# Designing an antibody Fv against the RimM PRC barrel

The target is the PRC barrel domain of ribosome maturation factor RimM from Clavibacter sepedonicus: PDAWYDHQLVGLKVLRDGVEVGTVSLVDHFPAQDLLHVDTPSGTVLVPFVQAIVPSVDVEAGTLVITPPLGL

The starting Fv is: VH: QVQLQQPGAELVKPGASVKVSCKASGYTFDFFLFYWVKQRPGQGLEWIGRILAFSGAANYNQKFKGKATLTVDKSSSTAYMQLSSLTSEDSAVYYCAIAKLFVPVGLSYWGQGTSVTVSS VL: DIVMTQSQKFMSTSVGDRVSVTCKASQNINKYLAWYQQKPGQSPKALIYSASNRLSGVPDRFTGSGSGTDFTLTISNVQSEDLAEYFCQQSFGGVLTFGAGTKLELK

Predicted starting complex, target first:
């Protein structure tokens, strides 16, 4: 399916521009949209779980890619 | 610097509705996550609901479903909370607060609060 | 809903003392716990996020600790301006909940 269970997402390494920036620690649920909590060395950040921001998820590789807005 | 502006007071009659605004600046509006919080005099804080400015998706404390409706207006950089079917139990100070997406801070910025008074 | 319990409604202290405000969650909330200070007539002010991270501008005499279910806000070298009410708040679940508050008073 197009959906992911929480246990598949929690623990994934988060990559930004090919560099590991953190780990998914929690999936925060809204109707029709989720928000990822990503633990980074400087604290937890909130990342919308939508294609534009999270273009790829690879559960077998244990990774998830983010493309935050320019300047972030 | 993030700033949140709320009206100071709203006087309303029982049974009416009120729409409380929260005008935000200092960050990209789409990347605010707005929270609304109720505080009755001398009492603690109750979370009402939250809304992602990005998508308009909202979720609510079950206690406030049917009472509160959250919306955003991107063109005016303003979040709104509408309270319906007002009773004296709705008299309280209502805060908007935000978390910023993509940065490592929690619920860091709070408005000054809107005092809603429901009186006949 | 996750219930946040602050067992002390009031705490008395003296300037220069060390005081600890406790907060207990009804289930494991990992580190998703924040602390707020509120003075009469003012909005809450965030002090700590993610259990132990101080916000910018918060004096280093405020320290947050704990994880799981038991959390503590410690104020070392209490100052008179620290007289306020302190609330914990969890953000682990889909419903945010606050502790009932602990009011810090000078003896």
């Amino acid at each position: 399916p197009d959906a992911w269970y929480d246990h598949q997402l929690v623990g994934l390494k988060v990559l930004r521009d090919g560099v590991e920036v953190g780990t998914v620690s929690l999936v925060d649920h809204f109707p029709a949209q989720d928000l990822l909590h990503v633990d980074t060395p400087s604290g937890t950040v909130l990342v919308p779980f939508v294609q534009a921001i999270v273009p790829s998820v690879d559960v077998e590789a244990g990774t998830l890619v983010i493309t935050p807005p320019l300047g972030l | 610097q993030v700033q949140l502006q709320q009206p100071g007071a709203e006087l309303v009659k029982p049974g009416a509705s009120v729409k409380v605004s929260c005008k935000a600046s200092g960050y990209t509006f789409d990347f605010f996550l707005f929270y609304w919080v109720k505080q009755r005099p001398g009492q603690g804080l109750e979370w009402i609901g939250r809304i992602l400015a990005f998508s308009g998706a909202a979720n609510y404390n079950q206690k406030f479903k049917g009472k509160a409706t959250l919306t955003v207006d991107k063109s005016s950089s303003t979040a709104y909370m509408q309270l319906s079917s007002l009773t004296s139990e709705d008299s309280a100070v209502y805060y908007c607060a935000i978390a910023k997406l993509f940065v490592p801070v929690g619920l860091s910025y709070w408005g000054q609060g809107t005092s809603v008074t429901v009186s006949s | 809903d996750i219930v946040m319990t602050q067992s002390q409604k009031f705490m008395s202290t003296s300037v220069g003392d060390r005081v600890s405000v406790t907060c207990k969650a009804s289930q494991n909330i990992n580190k998703y716990l924040a602390w707020y200070q509120q003075k009469p007539g003012q909005s809450p002010k965030a002090l700590i996020y993610s259990a132990s991270n101080r916000l910018s501008g918060v004096p280093d005499r405020f320290t947050g600790s704990g994880s799981g279910t038991d959390f503590t806000l410690t104020i070392s070298n209490v100052q008179s301006e620290d007289l306020a009410e302190y609330f914990c708040q969890q953000s682990f679940g889909g419903v945010l909940t606050f502790g009932a508050g602990t009011k810090l008073e000078l003896k």

The site is formed by strands and neighbouring loops. The heavy chain covers hydrophobic surface running from target Phe30 across Leu35, Leu46 and Pro48 to Pro69 and Leu72. The light chain meets a more polar area around target Ser25 and Asp39. Residues are numbered sequentially along each chain, without an antibody numbering scheme.

Every structure and binding outcome here is computed, not measured. Each trial alters the template, meaning the best design so far, and its substitutions carry forward only if the prediction improves.

## Trial 1: heavy-chain N59F, F102Y and V103F

Heavy-chain Asn59 rests on target Phe30. In CDR-H3, Val103 grazes target Thr44 and Val45, while Phe102 forms a backbone hydrogen bond with target Leu46 and nestles among Val47, Pro48, Ile53, Pro68, Pro69 and Leu72. Is it true that these substitutions would leave binding unaffected?

No, predicted binding drops sharply. The variant cannot be placed reliably on the target, so no contacts reveal which substitution is responsible.

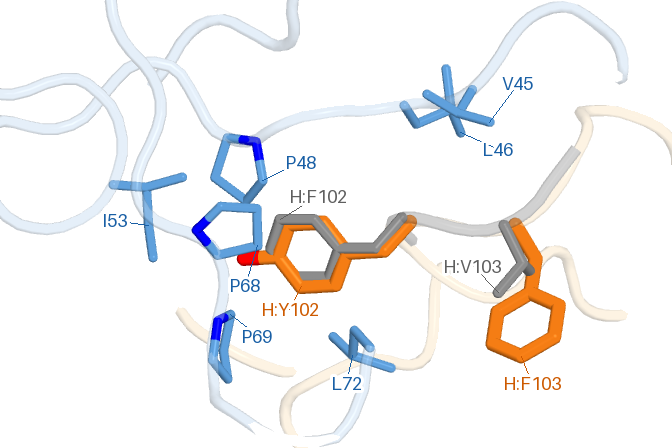
Heavy-chain F102Y and V103F, with old side chains in gray, new ones in orange, and target residues including Leu46, Pro48 and Leu72 in blue. Each close-up shows one of several predicted models, with close polar atoms joined by dashes; the text counts only contacts that most of the models share.

## Trial 2: heavy-chain F31P and L33F, light-chain Y32R and Y49H

In CDR-H1, Phe31 lies against target Pro69 and Leu72, and Leu33 against target Phe30. Light-chain Tyr32 hydrogen-bonds to target Ser25 and covers Leu26, while light-chain Tyr49 brushes target Ser42. Which direction does binding move?

Steeply downward, in the prediction. No dependable binding orientation emerges. Proline might distort the loop or phenylalanine crowd it, but neither is tested alone.

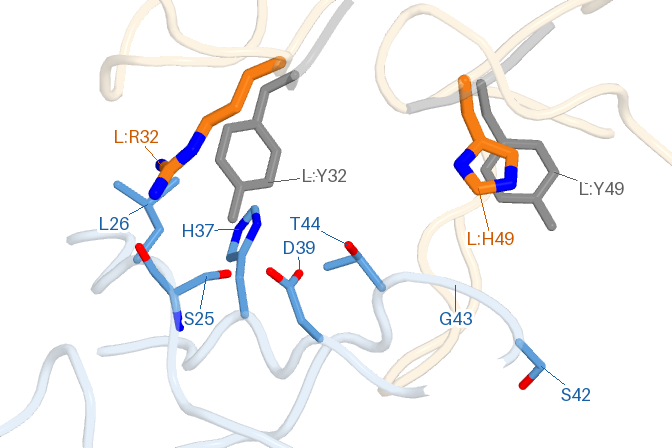
Light-chain Y32R and Y49H, overlaid on the template's pose, near target Ser25, Asp39 and Ser42.

## Trial 3: heavy-chain L33I and F102L, light-chain Y49Q

Heavy-chain Leu33 touches target Phe30, heavy-chain Phe102 fills the hydrophobic pocket by target Pro48, and light-chain Tyr49 skims target Ser42. Is binding lower or higher afterward?

It is predicted to be lower. Heavy-chain Ile33 loses target Phe30. Heavy-chain Leu102 keeps the backbone bond but no longer reaches target Ile53, Pro68 or Pro69. The lost packing plausibly outweighs new contacts from heavy-chain Val105 to target Thr44 and Leu46.

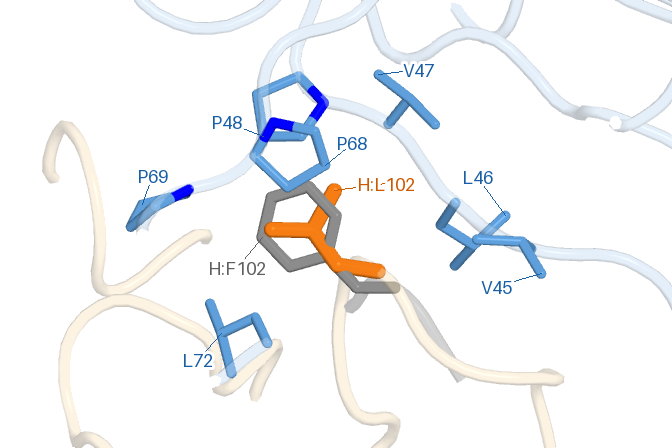
Heavy-chain F102L among target Val47, Pro48, Pro69 and Leu72.

## Trial 4: heavy-chain L52I

Leu52, in CDR-H2, sits against target Phe30, Gln33 and Leu35. Would you classify L52I as affinity-enhancing, affinity-reducing or neutral?

Affinity-reducing, as modelled. Ile52 retains target Phe30 and Leu35 but loses Gln33. Isoleucine is the same size as leucine and branches closer to the backbone, which suggests that shape matters here as well as hydrophobicity.

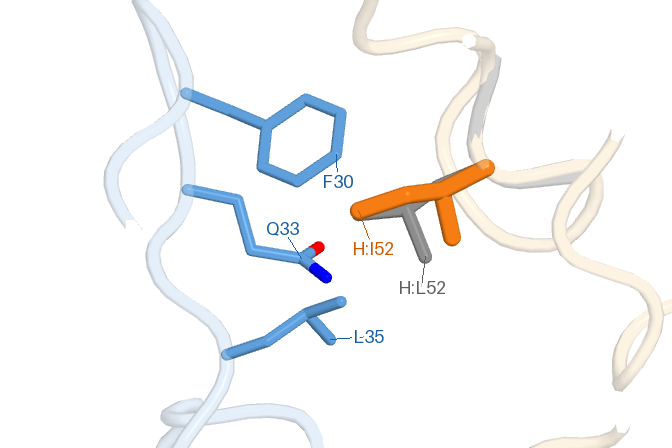
Heavy-chain L52I beside target Phe30, Gln33 and Leu35.

## Trial 5: heavy-chain F31N and L101I, light-chain Y32N

Heavy-chain Phe31 covers target Pro69 and Leu72, and heavy-chain Leu101 lies across target Leu35, Leu46 and Pro48. Light-chain Tyr32 meets target Ser25 and Leu26. Do these substitutions strengthen binding?

No, predicted binding gets much weaker, and the modelled complex is too uncertain to read. Trading aromatic rings for small polar amides may remove useful packing, though L101I could also contribute.

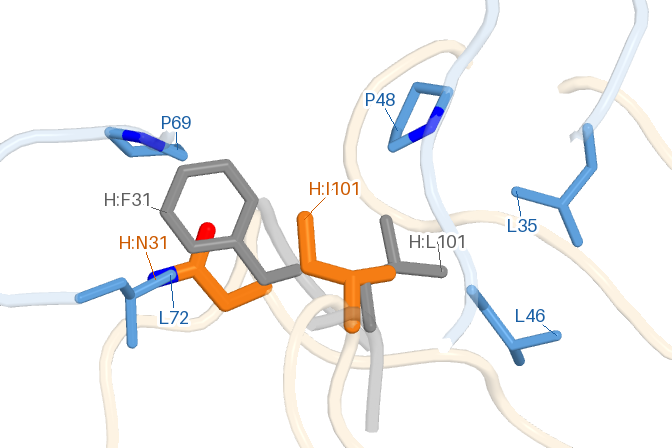
Heavy-chain L101I and F31N with target Leu35, Leu46, Pro69 and Leu72.

## Trial 6: light-chain Y32L

Tyr32, in CDR-L1, hydrogen-bonds to target Ser25 and leans on Leu26. Is it true that Y32L would leave binding unaffected?

Yes, predicted binding is essentially unaffected, and the template keeps tyrosine. Leu32 still touches target Leu26 but cannot make the hydrogen bond. Heavy-chain Val105 gains a backbone bond to target Thr44 as heavy-chain Pro104 loses some packing. Either the tyrosine's bond is worth little or these shifts compensate.

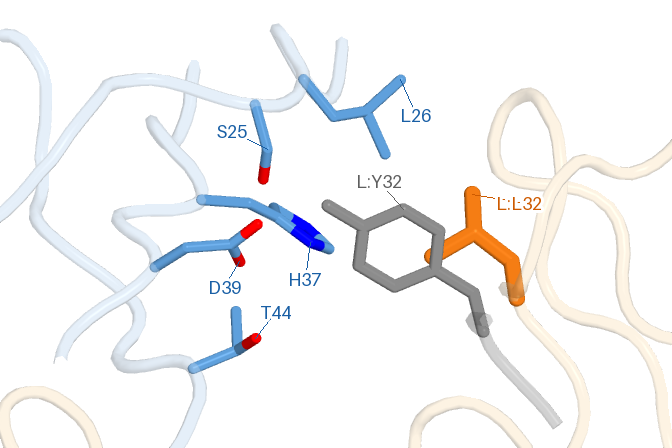
Light-chain Y32L near target Ser25, Leu26 and Asp39.

## Trial 7: heavy-chain R50K, L52V and N59G, light-chain S50N

Heavy-chain Arg50, Leu52 and Asn59 surround target Phe30, with Arg50 also forming a salt bridge to target Asp28. Light-chain Ser50 just reaches target Thr44. Which direction does binding move?

The prediction moves downward. Heavy-chain Lys50 preserves the salt bridge, and light-chain Asn50 adds a hydrogen bond to target Thr44. However, heavy-chain Val52 and Gly59 make only glancing contact, and heavy-chain Ala57 leaves target Phe30. Looser packing around that ring is a likely cost.

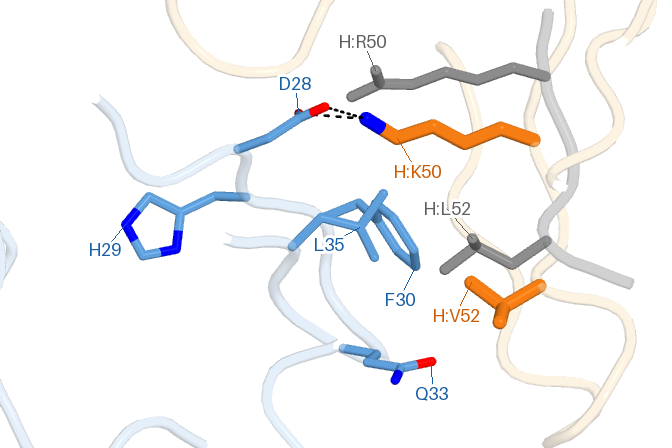
Heavy-chain R50K and L52V with target Asp28, Phe30 and Leu35.

## Trial 8: heavy-chain S55N, light-chain Y32K and F92Y

Heavy-chain Ser55 hydrogen-bonds to target Gln33. Light-chain Tyr32 bonds to target Ser25 and, like light-chain Phe92, rests on target Leu26. Is binding lower or higher afterward?

Predicted binding is higher, and this variant becomes the template. Light-chain Lys32 hydrogen-bonds to target Ser25 and Thr44 and forms a salt bridge with Asp39, while light-chain Ser50 gains a bond to the target Thr44 backbone. Heavy-chain Asn55 still bonds to target Gln33, and light-chain Tyr92 only grazes target Leu26. A flexible, positive side chain in this acidic, polar patch is a plausible explanation, though this trial does not isolate it.

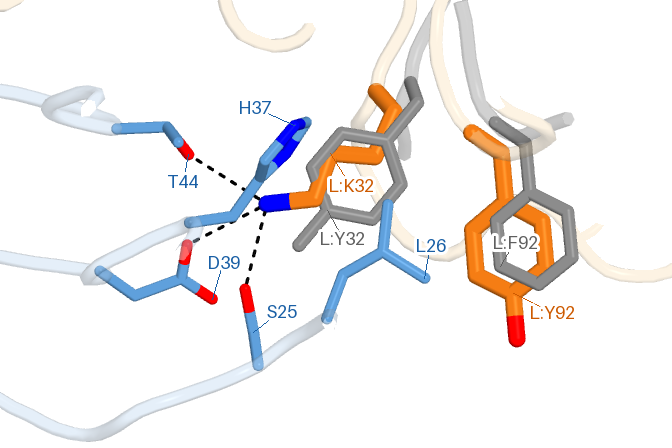
Light-chain Y32K and F92Y with target Ser25, Leu26, Asp39 and Thr44.

## Trial 9: heavy-chain N59H

In this template, Asn59 of CDR-H2 touches target Phe30 and hydrogen-bonds to the backbone of His29. Is the N59H variant affinity-enhancing, affinity-reducing or neutral?

It is predicted to be neutral, so asparagine stays. His59 contacts target Phe30 and Pro31 without the hydrogen bond, and heavy-chain Leu101 loses target Leu35. The added packing may roughly offset the losses.

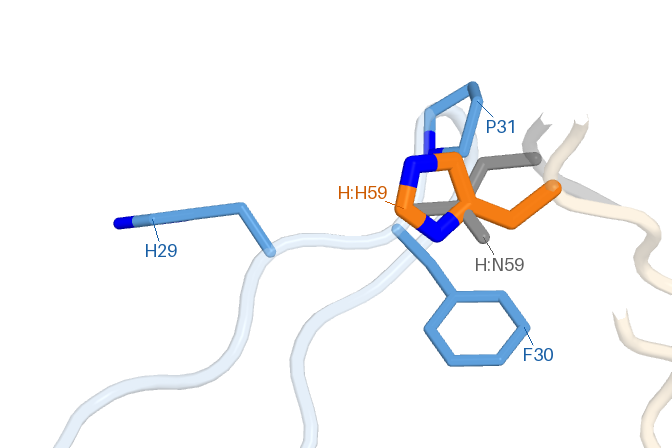
Heavy-chain N59H beside target His29, Phe30 and Pro31.

## Trial 10: light-chain V95P

Val95, in CDR-L3, makes no consistent contact with the target. Does V95P strengthen binding?

No, computed binding gets weaker. Pro95 also stays clear of the target, but heavy-chain Asn59 loses its bond to target His29. Proline restricts the backbone, so it may act indirectly by shifting neighbouring loops.

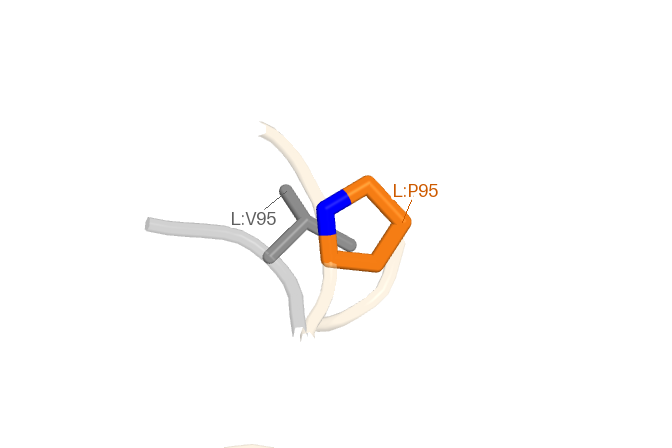
Light-chain V95P, with no target residue near enough to show.

## Trial 11: heavy-chain F31M and L101H, light-chain G94N

Heavy-chain Phe31 meets target Pro69 and Leu72, and heavy-chain Leu101 meets target Leu35, Leu46 and Pro48. Light-chain Gly94 lightly contacts target Asp28. Is it true that binding would be unaffected?

No, it is predicted to fall a long way, leaving no trustworthy arrangement of the complex. Polar histidine may suit that hydrophobic surface poorly, but its effect cannot be separated from the others.

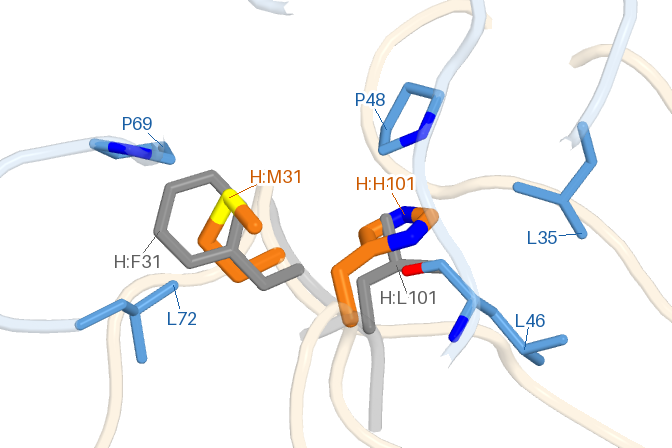
Heavy-chain L101H and F31M with target Leu35, Leu46, Pro48 and Leu72.

## Trial 12: heavy-chain L33G

Leu33 of CDR-H1 presses against target Phe30. Which direction does binding move with L33G?

Far downward, by the computation, and the Fv no longer docks convincingly. Glycine removes the side chain and frees the backbone, so leucine probably supports the packing at Phe30, the shape of its own loop, or both.

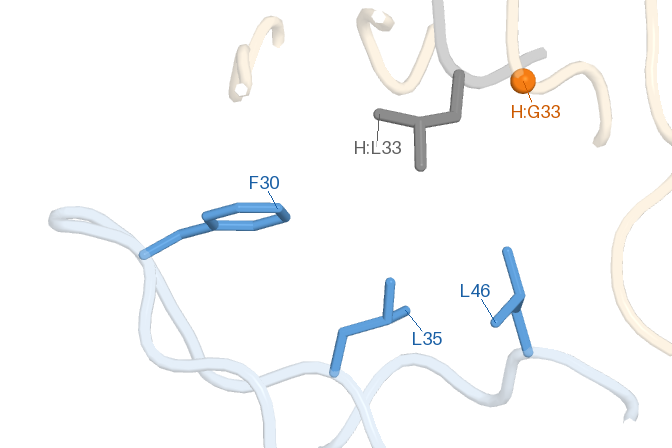
Heavy-chain L33G near target Phe30, Leu35 and Leu46.

## Trial 13: light-chain K32L

Light-chain Lys32 hydrogen-bonds to target Ser25 and Thr44 and pairs its charge with Asp39. Is binding lower or higher after K32L?

It is expected to be much lower. Leu32 merely rests on target Thr44, and the missing polar interactions probably explain the drop. Leucine is tolerated in trial 6, but there it replaces a tyrosine with no salt bridge, in a different template.

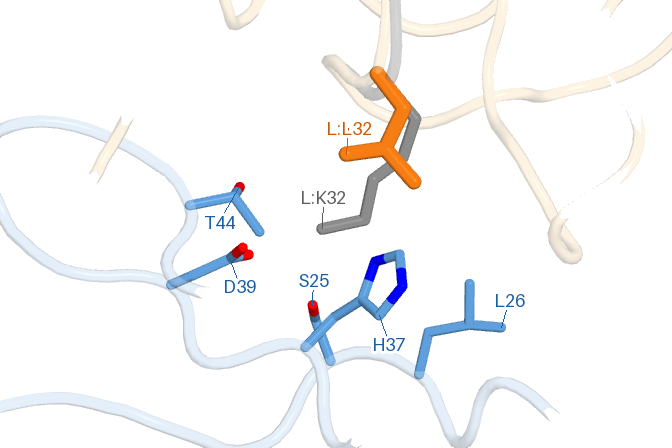
Light-chain K32L with target Ser25, Asp39 and Thr44.

## Trial 14: heavy-chain Y27F and F102W, light-chain K32R and Y49M

Heavy-chain Tyr27 touches target Leu72, and heavy-chain Phe102 occupies its pocket. Light-chain Lys32 pairs with target Asp39, while framework Tyr49 of the same chain hydrogen-bonds to the target Ser42 backbone. Would you call this variant affinity-enhancing, affinity-reducing or neutral?

Strongly affinity-reducing, in the prediction. Heavy-chain Trp102 keeps the pocket contacts, light-chain Arg32 keeps the salt bridge, and heavy-chain Val105 gains a backbone bond to target Thr44. However, heavy-chain Phe27 and light-chain Met49 disengage, and light-chain Ser50 loses its hydrogen bond. These mixed changes do not clearly explain so large a drop.

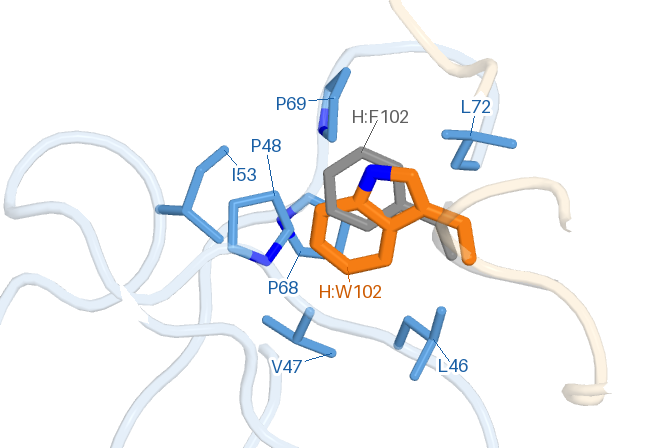
Heavy-chain F102W among target Pro48, Ile53, Pro68 and Leu72.

## Trial 15: heavy-chain F31Y and V105G, light-chain N30R and K31S

Heavy-chain Phe31 lies on target Pro69 and Leu72. Heavy-chain Val105 and light-chain Asn30 and Lys31 have no lasting target contacts in this template, although Lys31 pairs with target Asp39 in the starting design. Do these substitutions strengthen binding?

Yes, predicted binding strengthens, and all four enter the template. Heavy-chain Tyr31 preserves the aromatic packing, and heavy-chain Gly105 skims target Thr44. Light-chain Arg30 brushes target Val10 and Ser25, while light-chain Ser31 stays unengaged. The contacts offer no clear cause for the gain.

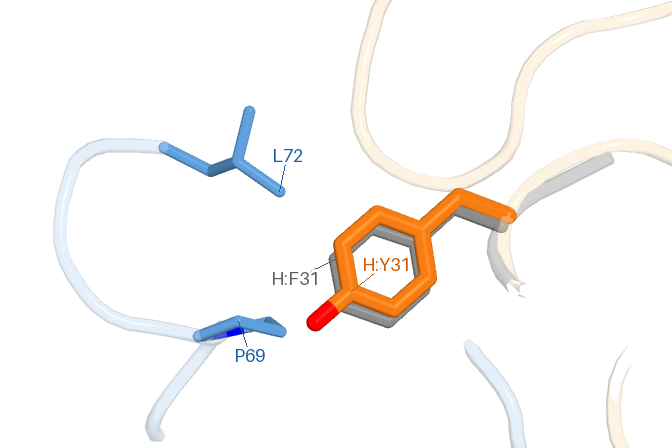
Heavy-chain F31Y beside target Pro69 and Leu72.

## Trial 16: heavy-chain N55S

Asn55 of CDR-H2 hydrogen-bonds to target Gln33, and N55S restores the starting residue. Is it true that this would leave binding unaffected?

No, predicted binding rises, and serine returns to the template. Ser55 keeps the bond, while heavy-chain Ala57 regains its packing against target Phe30. The smaller side chain may let the loop settle closer. This also suggests that the gain in trial 8 comes from its light-chain substitutions.

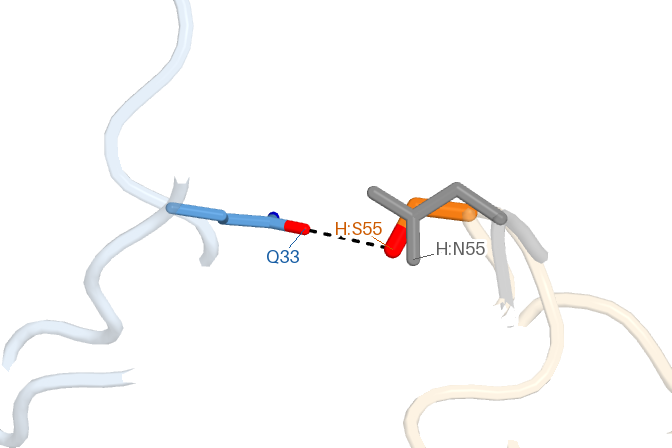
Heavy-chain N55S beside target Gln33.

## Trial 17: heavy-chain Y27L, F102M and G105V, light-chain R30L

Heavy-chain Tyr27 rests on target Leu72, which also lines the pocket holding heavy-chain Phe102. Heavy-chain Gly105 and light-chain Arg30 graze target Thr44 and Ser25, respectively. Which direction does binding move?

Downward, as modelled, so the template stands. Heavy-chain Leu27 loses target Leu72, and heavy-chain Met102 keeps the backbone bond but exchanges target Pro69 for Val47. The other two positions remain marginal. Losing aromatic rings at this hydrophobic patch may be the cost.

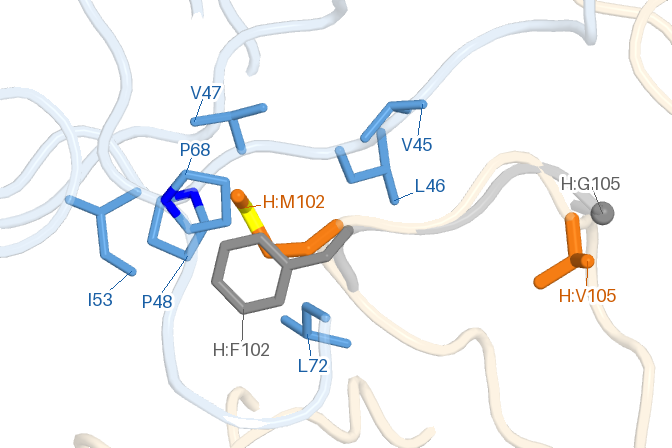
Heavy-chain F102M and G105V with target Val45, Leu46, Pro48 and Leu72.

## The resulting design and what the target favors

The best design overall comes from trial 16: VH: QVQLQQPGAELVKPGASVKVSCKASGYTFDYFLFYWVKQRPGQGLEWIGRILAFSGAANYNQKFKGKATLTVDKSSSTAYMQLSSLTSEDSAVYYCAIAKLFVPGGLSYWGQGTSVTVSS VL: DIVMTQSQKFMSTSVGDRVSVTCKASQNIRSKLAWYQQKPGQSPKALIYSASNRLSGVPDRFTGSGSGTDFTLTISNVQSEDLAEYFCQQSYGGVLTFGAGTKLELK

It carries heavy-chain F31Y and V105G and light-chain N30R, K31S, Y32K and F92Y. Its interface is modelled with confidence, and it is predicted to bind far better than the starting Fv.

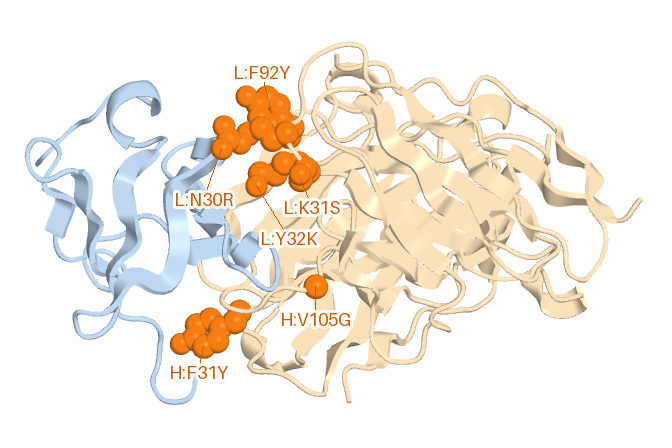
The whole final complex, with the target in pale blue, the binder in pale orange and side chains that differ from the start as orange spheres.

The predictions favor close packing around target Phe30, provided by heavy-chain Leu33 and Leu52 with help from Arg50, Ala57 and Asn59. Beside that ring, heavy-chain Arg50 pairs with target Asp28, and a small serine at heavy-chain position 55 is preferred to asparagine opposite target Gln33.

From target Leu46 to Leu72, the favored designs keep heavy-chain Leu101 and Phe102, including the latter's backbone hydrogen bond, and aromatic rings at heavy-chain positions 27 and 31. This evidence is less direct, since these positions change only in combinations.

At target Ser25, Asp39 and Thr44, the predictions favor light-chain Lys32, accompanied by hydrogen bonds from light-chain Tyr49 and Ser50 to the target backbone. They disfavor leucine in place of that lysine, proline at light-chain position 95, and shrinking or reshaping the heavy-chain leucines that hold target Phe30.